Editing a minibinder against a bacterial recombinase

The target is a bacterial recombinase: MTALNIVIIPAAERELAESYSWYEEQEIGLGEDYLRCVDACIQAIQKNPELYQVVYLSYRRAVVRRFPYVIFYECADNSIIIYAVFHCAQDPNKWRKRLPSS

The starting minibinder is: MTKKEIIEKVEEFDDEEGKEIIEAIKKGKAFLLKDEYGEAFLLVKIKNEWHIYGIESENDEIKVYESSIGVTEEEAKELIEDFPDEWKNQ

Nothing here is measured in a lab: the structures are computed, and each effect is judged from the predicted interface.

Is the binder mutant Y53→L/G54→Y/G70→Q/E81→Y worse at binding than the starting design?

Prediction: Yes, far worse. Before the edits, binder Y53 and G54 graze the target loop around C88, G70 makes a backbone hydrogen bond to target R61, and E81 forms a salt bridge with target R65. The mutant cannot be placed reliably on the target, so its contacts are unknown. Replacing two glycines may strain their loops, but no single edit can be blamed. The start remains the reference, the best design so far, on which each new mutant is built.

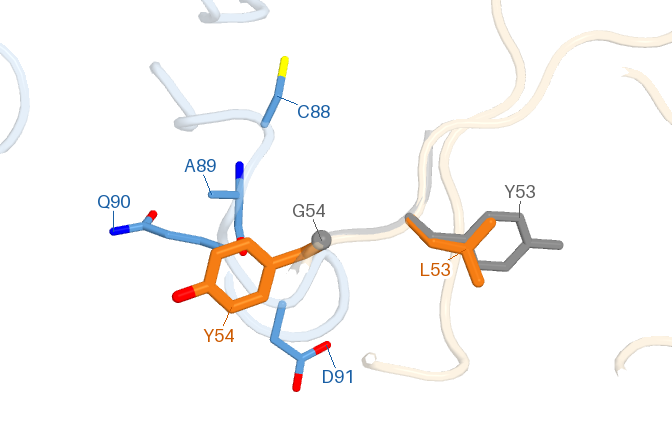
G54→Y and Y53→L, overlaid on the reference pose near target C88, A89, Q90 and D91, with old side chains gray, new ones orange and target residues blue. Dashes in these pictures mark polar contacts in a single prediction; some don't hold up in repeat predictions, and the text doesn't count them.

Does F41→L/I52→F/D82→Y improve the binder's affinity for the target?

Prediction: No, affinity drops sharply. Binder strand residues F41 and I52 both rest against target C88, and F41 also meets target P68. In the binder's third helix, D82 pairs with target R65 and hydrogen-bonds to the backbone of target R66. Tyrosine cannot supply that negative charge, which may contribute, but there is no dependable model of the mutant complex to show it.

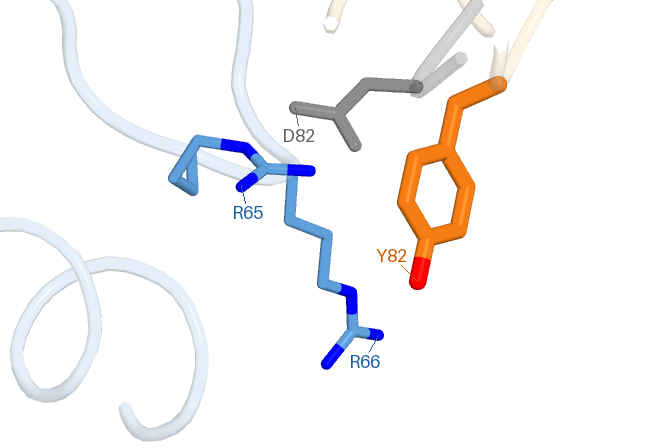
D82→Y, overlaid on the reference pose beside target R65 and R66.

In which direction does W87→F shift affinity for the target?

Prediction: Upward; affinity likely rises. Neither tryptophan nor phenylalanine at this binder loop position keeps in contact with the target, so the contacts do not explain the gain. The smaller ring may suit the binder's own fold. This mutant becomes the reference.

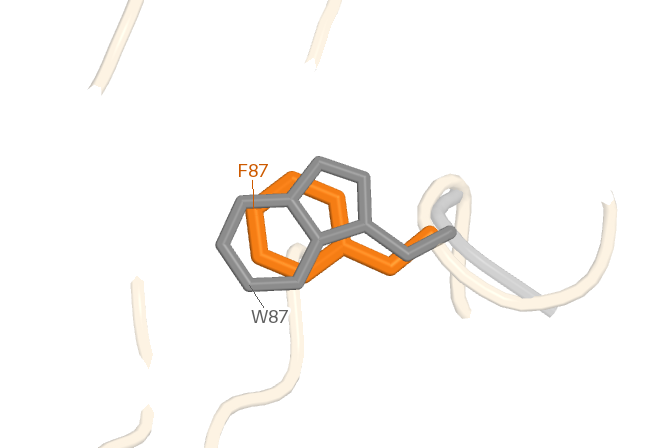
W87→F, with no target residue near enough to be drawn.

Could D35→E/E36→K/E39→P/E78→N cost the binder some of its grip on the target?

Prediction: No, the grip tightens. In the reference, binder loop residue D35 lies against target P68. E35, one carbon longer, keeps that contact, meets target Y23, and hydrogen-bonds to target Y23 and H87. Binder K36 brushes target E27, where E36 has no lasting contact, and P39 adds target A89 to the contact E39 makes with target H87. In the binder's third helix, N78 trades a salt bridge with target R65 for a hydrogen bond. Longer reach and a stiffer loop may help, though no edit is tested alone. All four are carried forward.

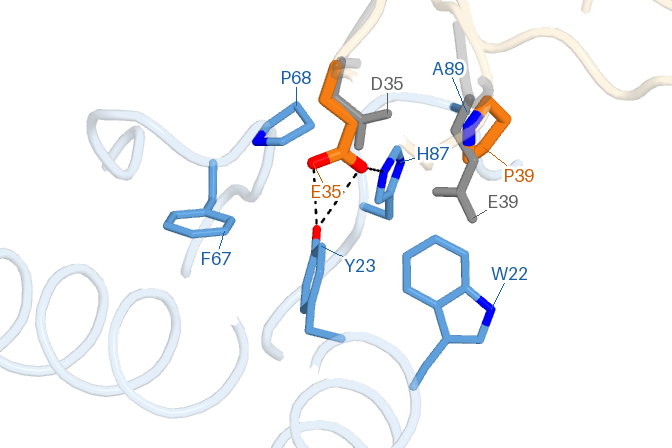
D35→E and E39→P among target W22, Y23, F67, P68, H87 and A89.

Is binding to the target enhanced by F83→R?

Prediction: No, it is diminished. Binder loop residue F83 lies against target R66, F67 and P68. Arginine hydrogen-bonds to the backbone of target R66 but retains only the packing with P68, and binder E35 loses its hold on target Y23 and H87. This patch seems to suit an aromatic ring better than a charged chain, and F83 stays.

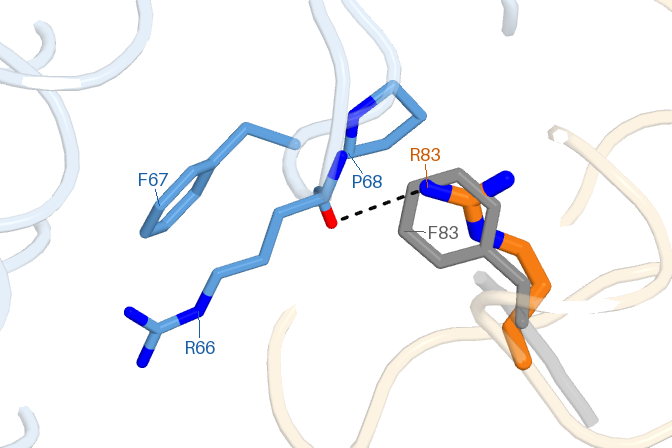
F83→R beside target R66, F67 and P68.

What would you expect S67→M/G70→S/V71→W/F83→V to do to the strength of binding, if anything?

Prediction: Probably weaken it greatly. All four positions are in binder loops. In the reference, S67 meets target P92, G70 bonds to target R61, V71 skims target Q53, R61 and V63, and F83 covers the patch around target F67. The mutant has no trustworthy bound arrangement, so crowding by tryptophan and loss of the phenyl ring are only possible causes.

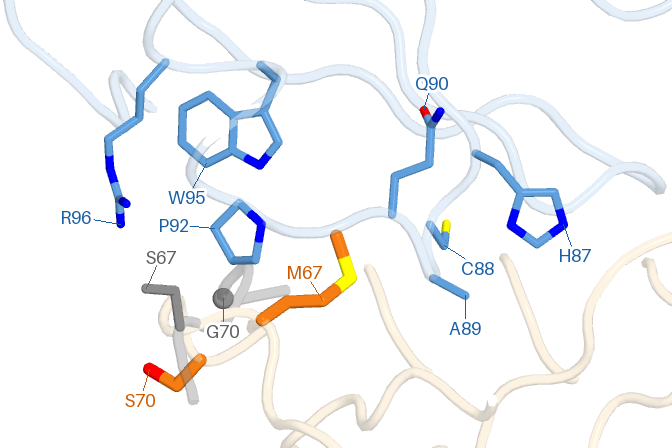
S67→M and G70→S, with target residues including C88, P92, W95 and R96.

Is the F41→Y mutant worse at binding than the reference?

Prediction: Yes, far worse. Binder F41 sits against target P68, C88 and A89. Tyrosine keeps the contacts with P68 and A89 but loses C88, while binder I69 parts from target F86. The only addition is a hydroxyl, which suggests that this snug, largely nonpolar site has little room for a polar tip.

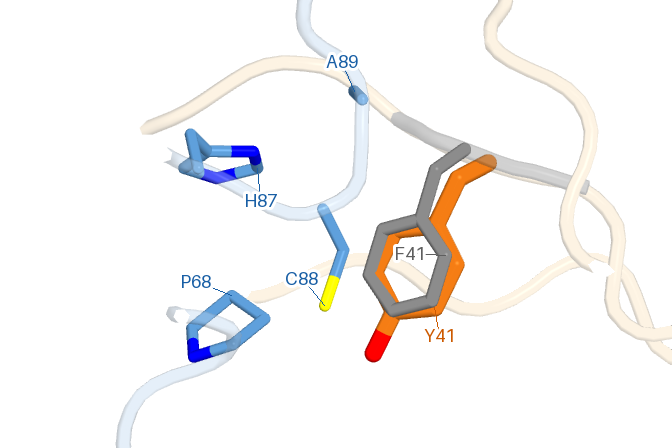
F41→Y beside target P68, H87, C88 and A89.

Does E17→V/I46→V/S67→K improve affinity for the target?

Prediction: Yes, affinity improves. Binder positions 17, in the second helix, and 46, in the second strand, make no lasting target contact before or after. K67 rests on target P92 as serine does, despite bringing a positive charge near target R96. Binder Y65 gains contact with target P92, while binder I69 loses target F86 and P92. These mixed changes do not clearly explain the gain or single out an edit. All three join the reference.

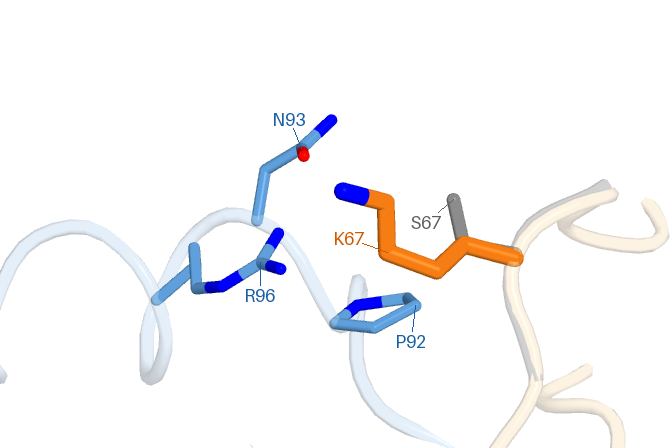
S67→K near target P92, N93 and R96.

Which way does I69→D move affinity?

Prediction: Downward; affinity likely drops steeply. In the reference, binder loop residue I69 leans on target W95. Aspartate gives this up for a backbone hydrogen bond to target R61, and binder K67 comes away from target P92. The new bond apparently cannot repay the lost nonpolar packing.

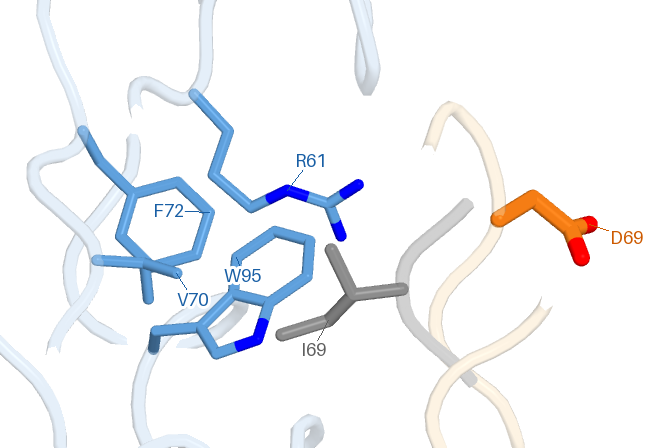
I69→D with target R61, V70, F72 and W95.

Could G38→I cost the binder some of its grip?

Prediction: Yes, the grip loosens greatly. Binder G38 only grazes target W22, whereas isoleucine presses against target W22, Y23 and H87. Its loop neighbors pay for this: Y37 loses its packing with target E27, and P39 leaves target H87 and A89. Glycine probably lets the loop take a shape that seats both, so new contacts at one position need not improve the whole.

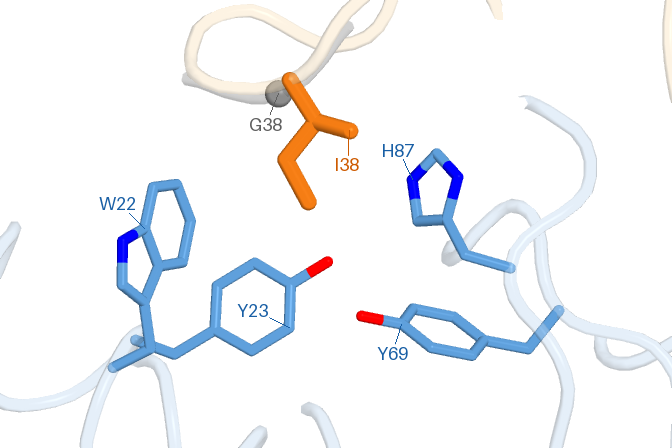
G38→I among target W22, Y23, Y69 and H87.

Is binding enhanced by A40→S/V71→R/D82→F/F83→I?

Prediction: No, it is severely diminished. Binder A40 and V71 touch the target only lightly in the reference, but D82 and F83 together hold the target stretch from R65 to P68. Removing both the acid at 82 and the ring at 83 could undo that hold, though the mutant's placement is too uncertain to tell.

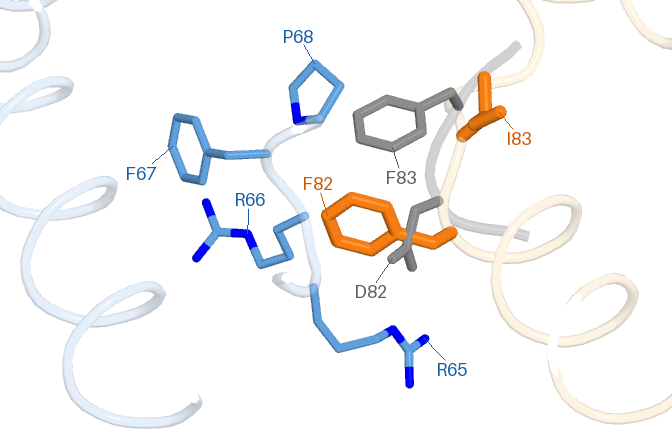
D82→F and F83→I, overlaid on the reference pose by target R65, R66, F67 and P68.

What, if anything, should F41→L/I55→L/V71→T/E81→Q do to binding strength?

Prediction: Probably weaken it a great deal. Leucine at binder position 41 no longer reaches target P68, and L55, in the fourth strand, lacks the backbone-to-backbone hydrogen bond that I55 makes with target A89. Binder position 81 just brushes target R65 either way. New hydrogen bonds, from the binder T71 backbone to target Q53 and from binder E75 to the target V63 backbone, seem too little to compensate.

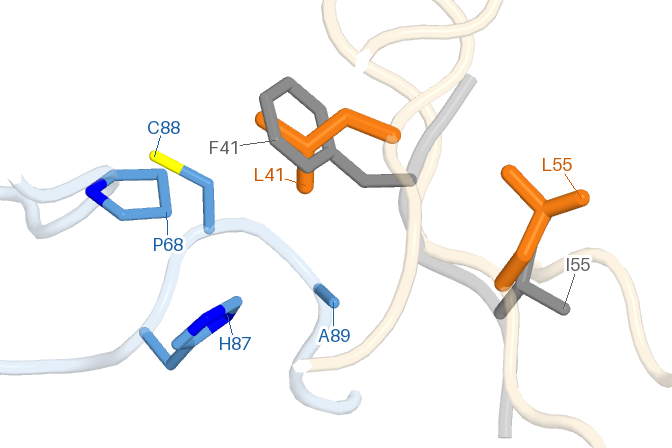
F41→L and I55→L beside target P68, H87, C88 and A89.

Does the I55→F mutant bind worse than the reference?

Prediction: Yes, worse. The backbone hydrogen bond with target A89 is present with either residue, so the contacts do not account for the decline. Isoleucine, branched close to the backbone, favors strand geometry and may support this part of the binder better.

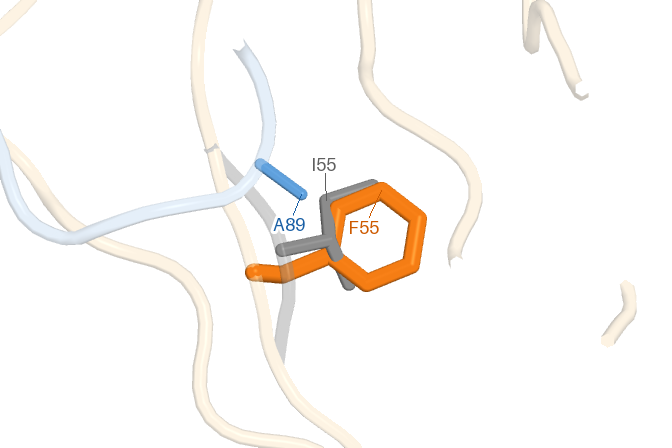
I55→F next to target A89.

Would I52→F/G70→D/F83→V improve the binder's affinity?

Prediction: No, affinity drops a long way. Binder F52 keeps the contact with target C88, and D70 adds a salt bridge to the existing backbone bond with target R61, which binder I69 now also touches. However, V83 loses target R66 and F67, keeping only P68. Binder Y37 also lets go of target E27, and E35 loses its packing with target Y23. These losses may outweigh the new charge pair.

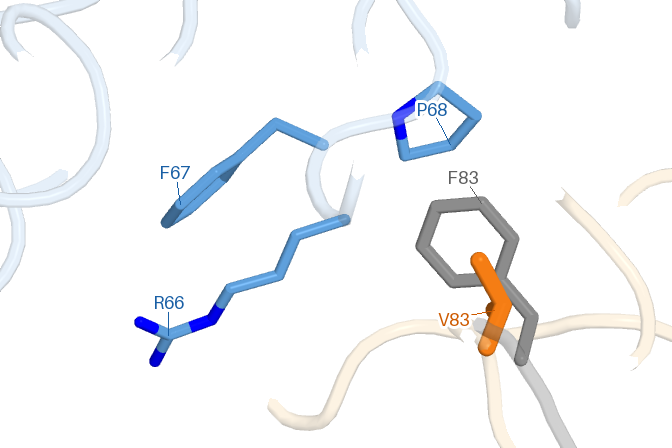
F83→V beside target R66, F67 and P68.

In which direction does P39→L/K67→R/V71→L/F83→I shift affinity?

Prediction: Downward; affinity likely drops heavily. In the reference, binder P39 meets target H87 and A89, K67 meets target P92, V71 makes only glancing contacts, and F83 covers the patch around target F67. The edits preserve charge but change shape and flexibility, which may spoil the fit. No reliable pose emerges to show which change matters.

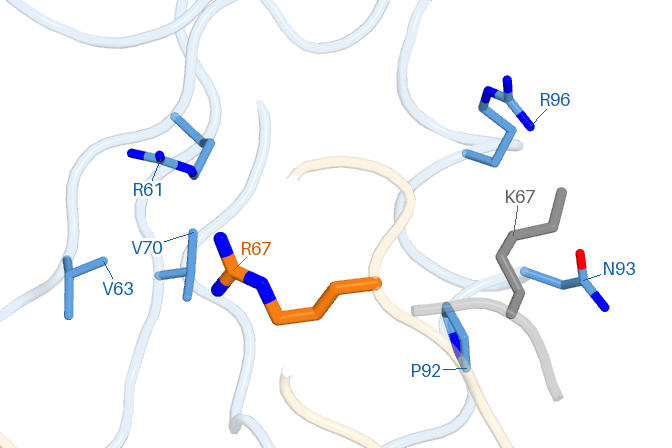
K67→R, overlaid on the reference pose, with target residues including R61, P92, N93 and R96.

Could Y37→F/F41→W/E75→V/F83→M cost the binder some grip?

Prediction: Yes, the grip loosens drastically. Without the hydroxyl, binder F37 loses target E27, though it keeps target W22, Q26 and L30. V75 forfeits the third helix's salt bridge with target R61, and M83 loses target F67. The larger W41 leaves target C88 and A89 for V63, Y69 and V70, retaining P68. The whole binder shifts, with its E35 turning from target Y23 and P68 to target R66 and F67. Tryptophan's bulk may drive the move, but the other edits could share in it.

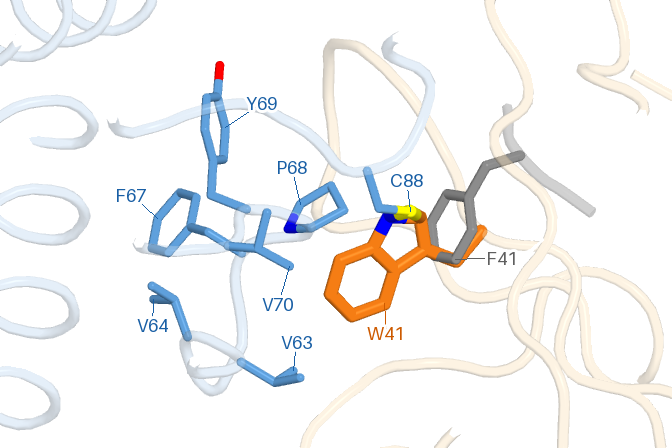
F41→W with target residues including V63, P68, Y69, V70 and C88.

Is binding enhanced in the E35→W/Y37→V/G38→W/E75→S mutant?

Prediction: No, it is greatly diminished. The edits remove the binder side chains that hydrogen-bond to target Y23, H87 and E27, along with the acid that pairs with target R61. They also put bulk at binder position 38, where isoleucine already fares badly. Any of these could matter, and the mutant cannot be positioned with confidence.

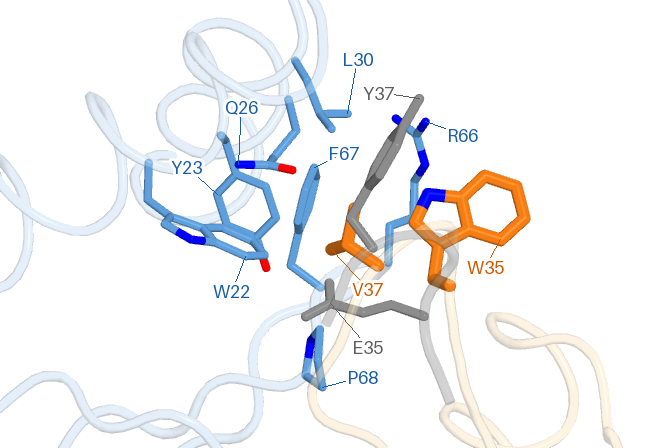
Y37→V and E35→W, with target residues including W22, Y23, Q26, L30 and P68.

What effect, if any, would you expect F41→I/I55→Y/E56→V/N78→D to have on binding?

Prediction: Probably a large weakening. Binder I41 keeps only target C88 of the ring's three partners. Y55 rests on target A89 without the backbone bond, V56 loses light contacts around target Q90, and D78 restores a salt bridge with target R65. Elsewhere, binder Y65 and I69 gain contacts while binder E35, I52 and K67 lose some. Poorer seating at positions 41 and 55 is a plausible cause, since earlier single edits at both also fare worse.

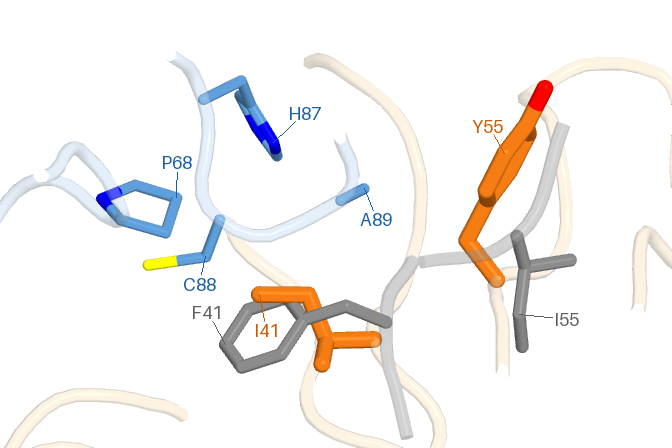
F41→I and I55→Y beside target P68, H87, C88 and A89.

Is the A40→R/K67→Q/I69→E mutant worse at binding than the reference?

Prediction: Yes, far worse. Binder position 40 still only skims target A89, but Q67 leaves target P92 to bond with the backbone of target C88 and Q90. E69 trades target W95 for a backbone bond to target R61, which binder S68 also engages. Meanwhile, target A89 loses both its packing with binder F41 and its backbone bond with binder I55. The new polar contacts appear to displace more useful ones.

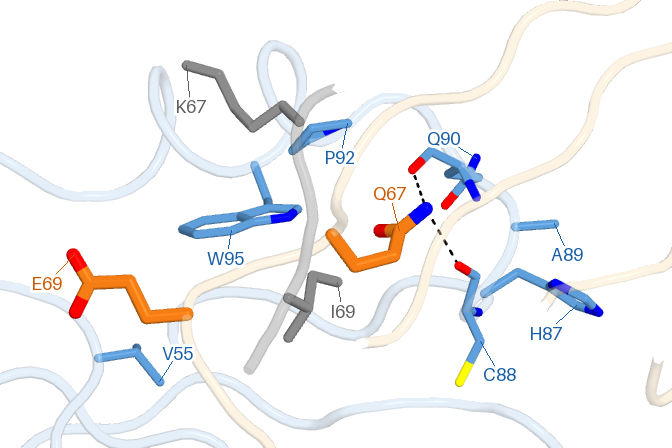
K67→Q and I69→E, with the reference binder overlaid on the new pose, near target C88, A89, Q90, P92 and W95.

The best design overall carries E17→V/D35→E/E36→K/E39→P/I46→V/S67→K/E78→N/W87→F. Its interface is modelled with confidence, and it is predicted to bind far better than the start.

Its sequence is: MTKKEIIEKVEEFDDEVGKEIIEAIKKGKAFLLKEKYGPAFLLVKVKNEWHIYGIESENDEIKVYEKSIGVTEEEAKNLIEDFPDEFKNQ

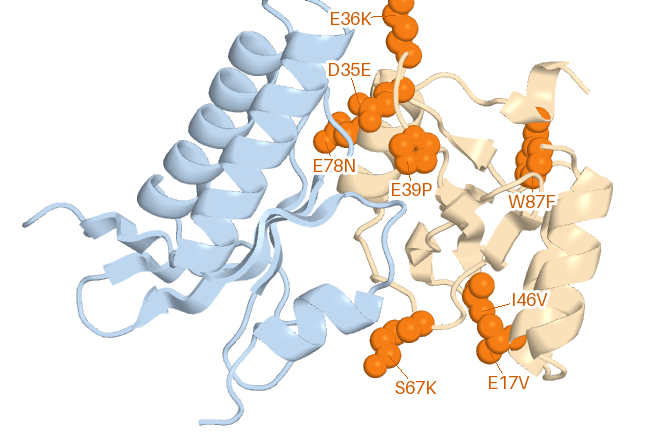
The whole final complex, with the target pale blue, the binder pale orange and side chains that differ from the start shown as orange spheres.

The predictions favor closely fitted nonpolar side chains against this target's loops: phenylalanine at binder position 41 for target P68, C88 and A89, phenylalanine at 83 for target R66, F67 and P68, and isoleucine at 69 for target W95. They also favor isoleucine at binder position 55, whose backbone pairs with target A89, and glycine at 38. Single edits support each of these choices, as they do phenylalanine at binder position 87, which has no lasting target contact.

The evidence for the other positions is less direct, coming from grouped edits or modelled contacts alone. The favored binder loop has glutamate at 35 to reach target Y23 and H87, tyrosine at 37 to offer a ring to target W22 and a hydrogen bond to target E27, and proline at 39. The third helix meets target R61 with the acid E75, and target R65 with polar N78 and acidic D82. Binder I52, Y65, K67 and L79 complete the packing, and the backbone of binder G70 holds target R61.

The predictions disfavor a hydroxyl at binder position 41, bulk at 38, an acid at 69 and loss of the ring at 83. They also warn against gaining a hydrogen bond or salt bridge at the expense of established packing or the backbone bond to target A89.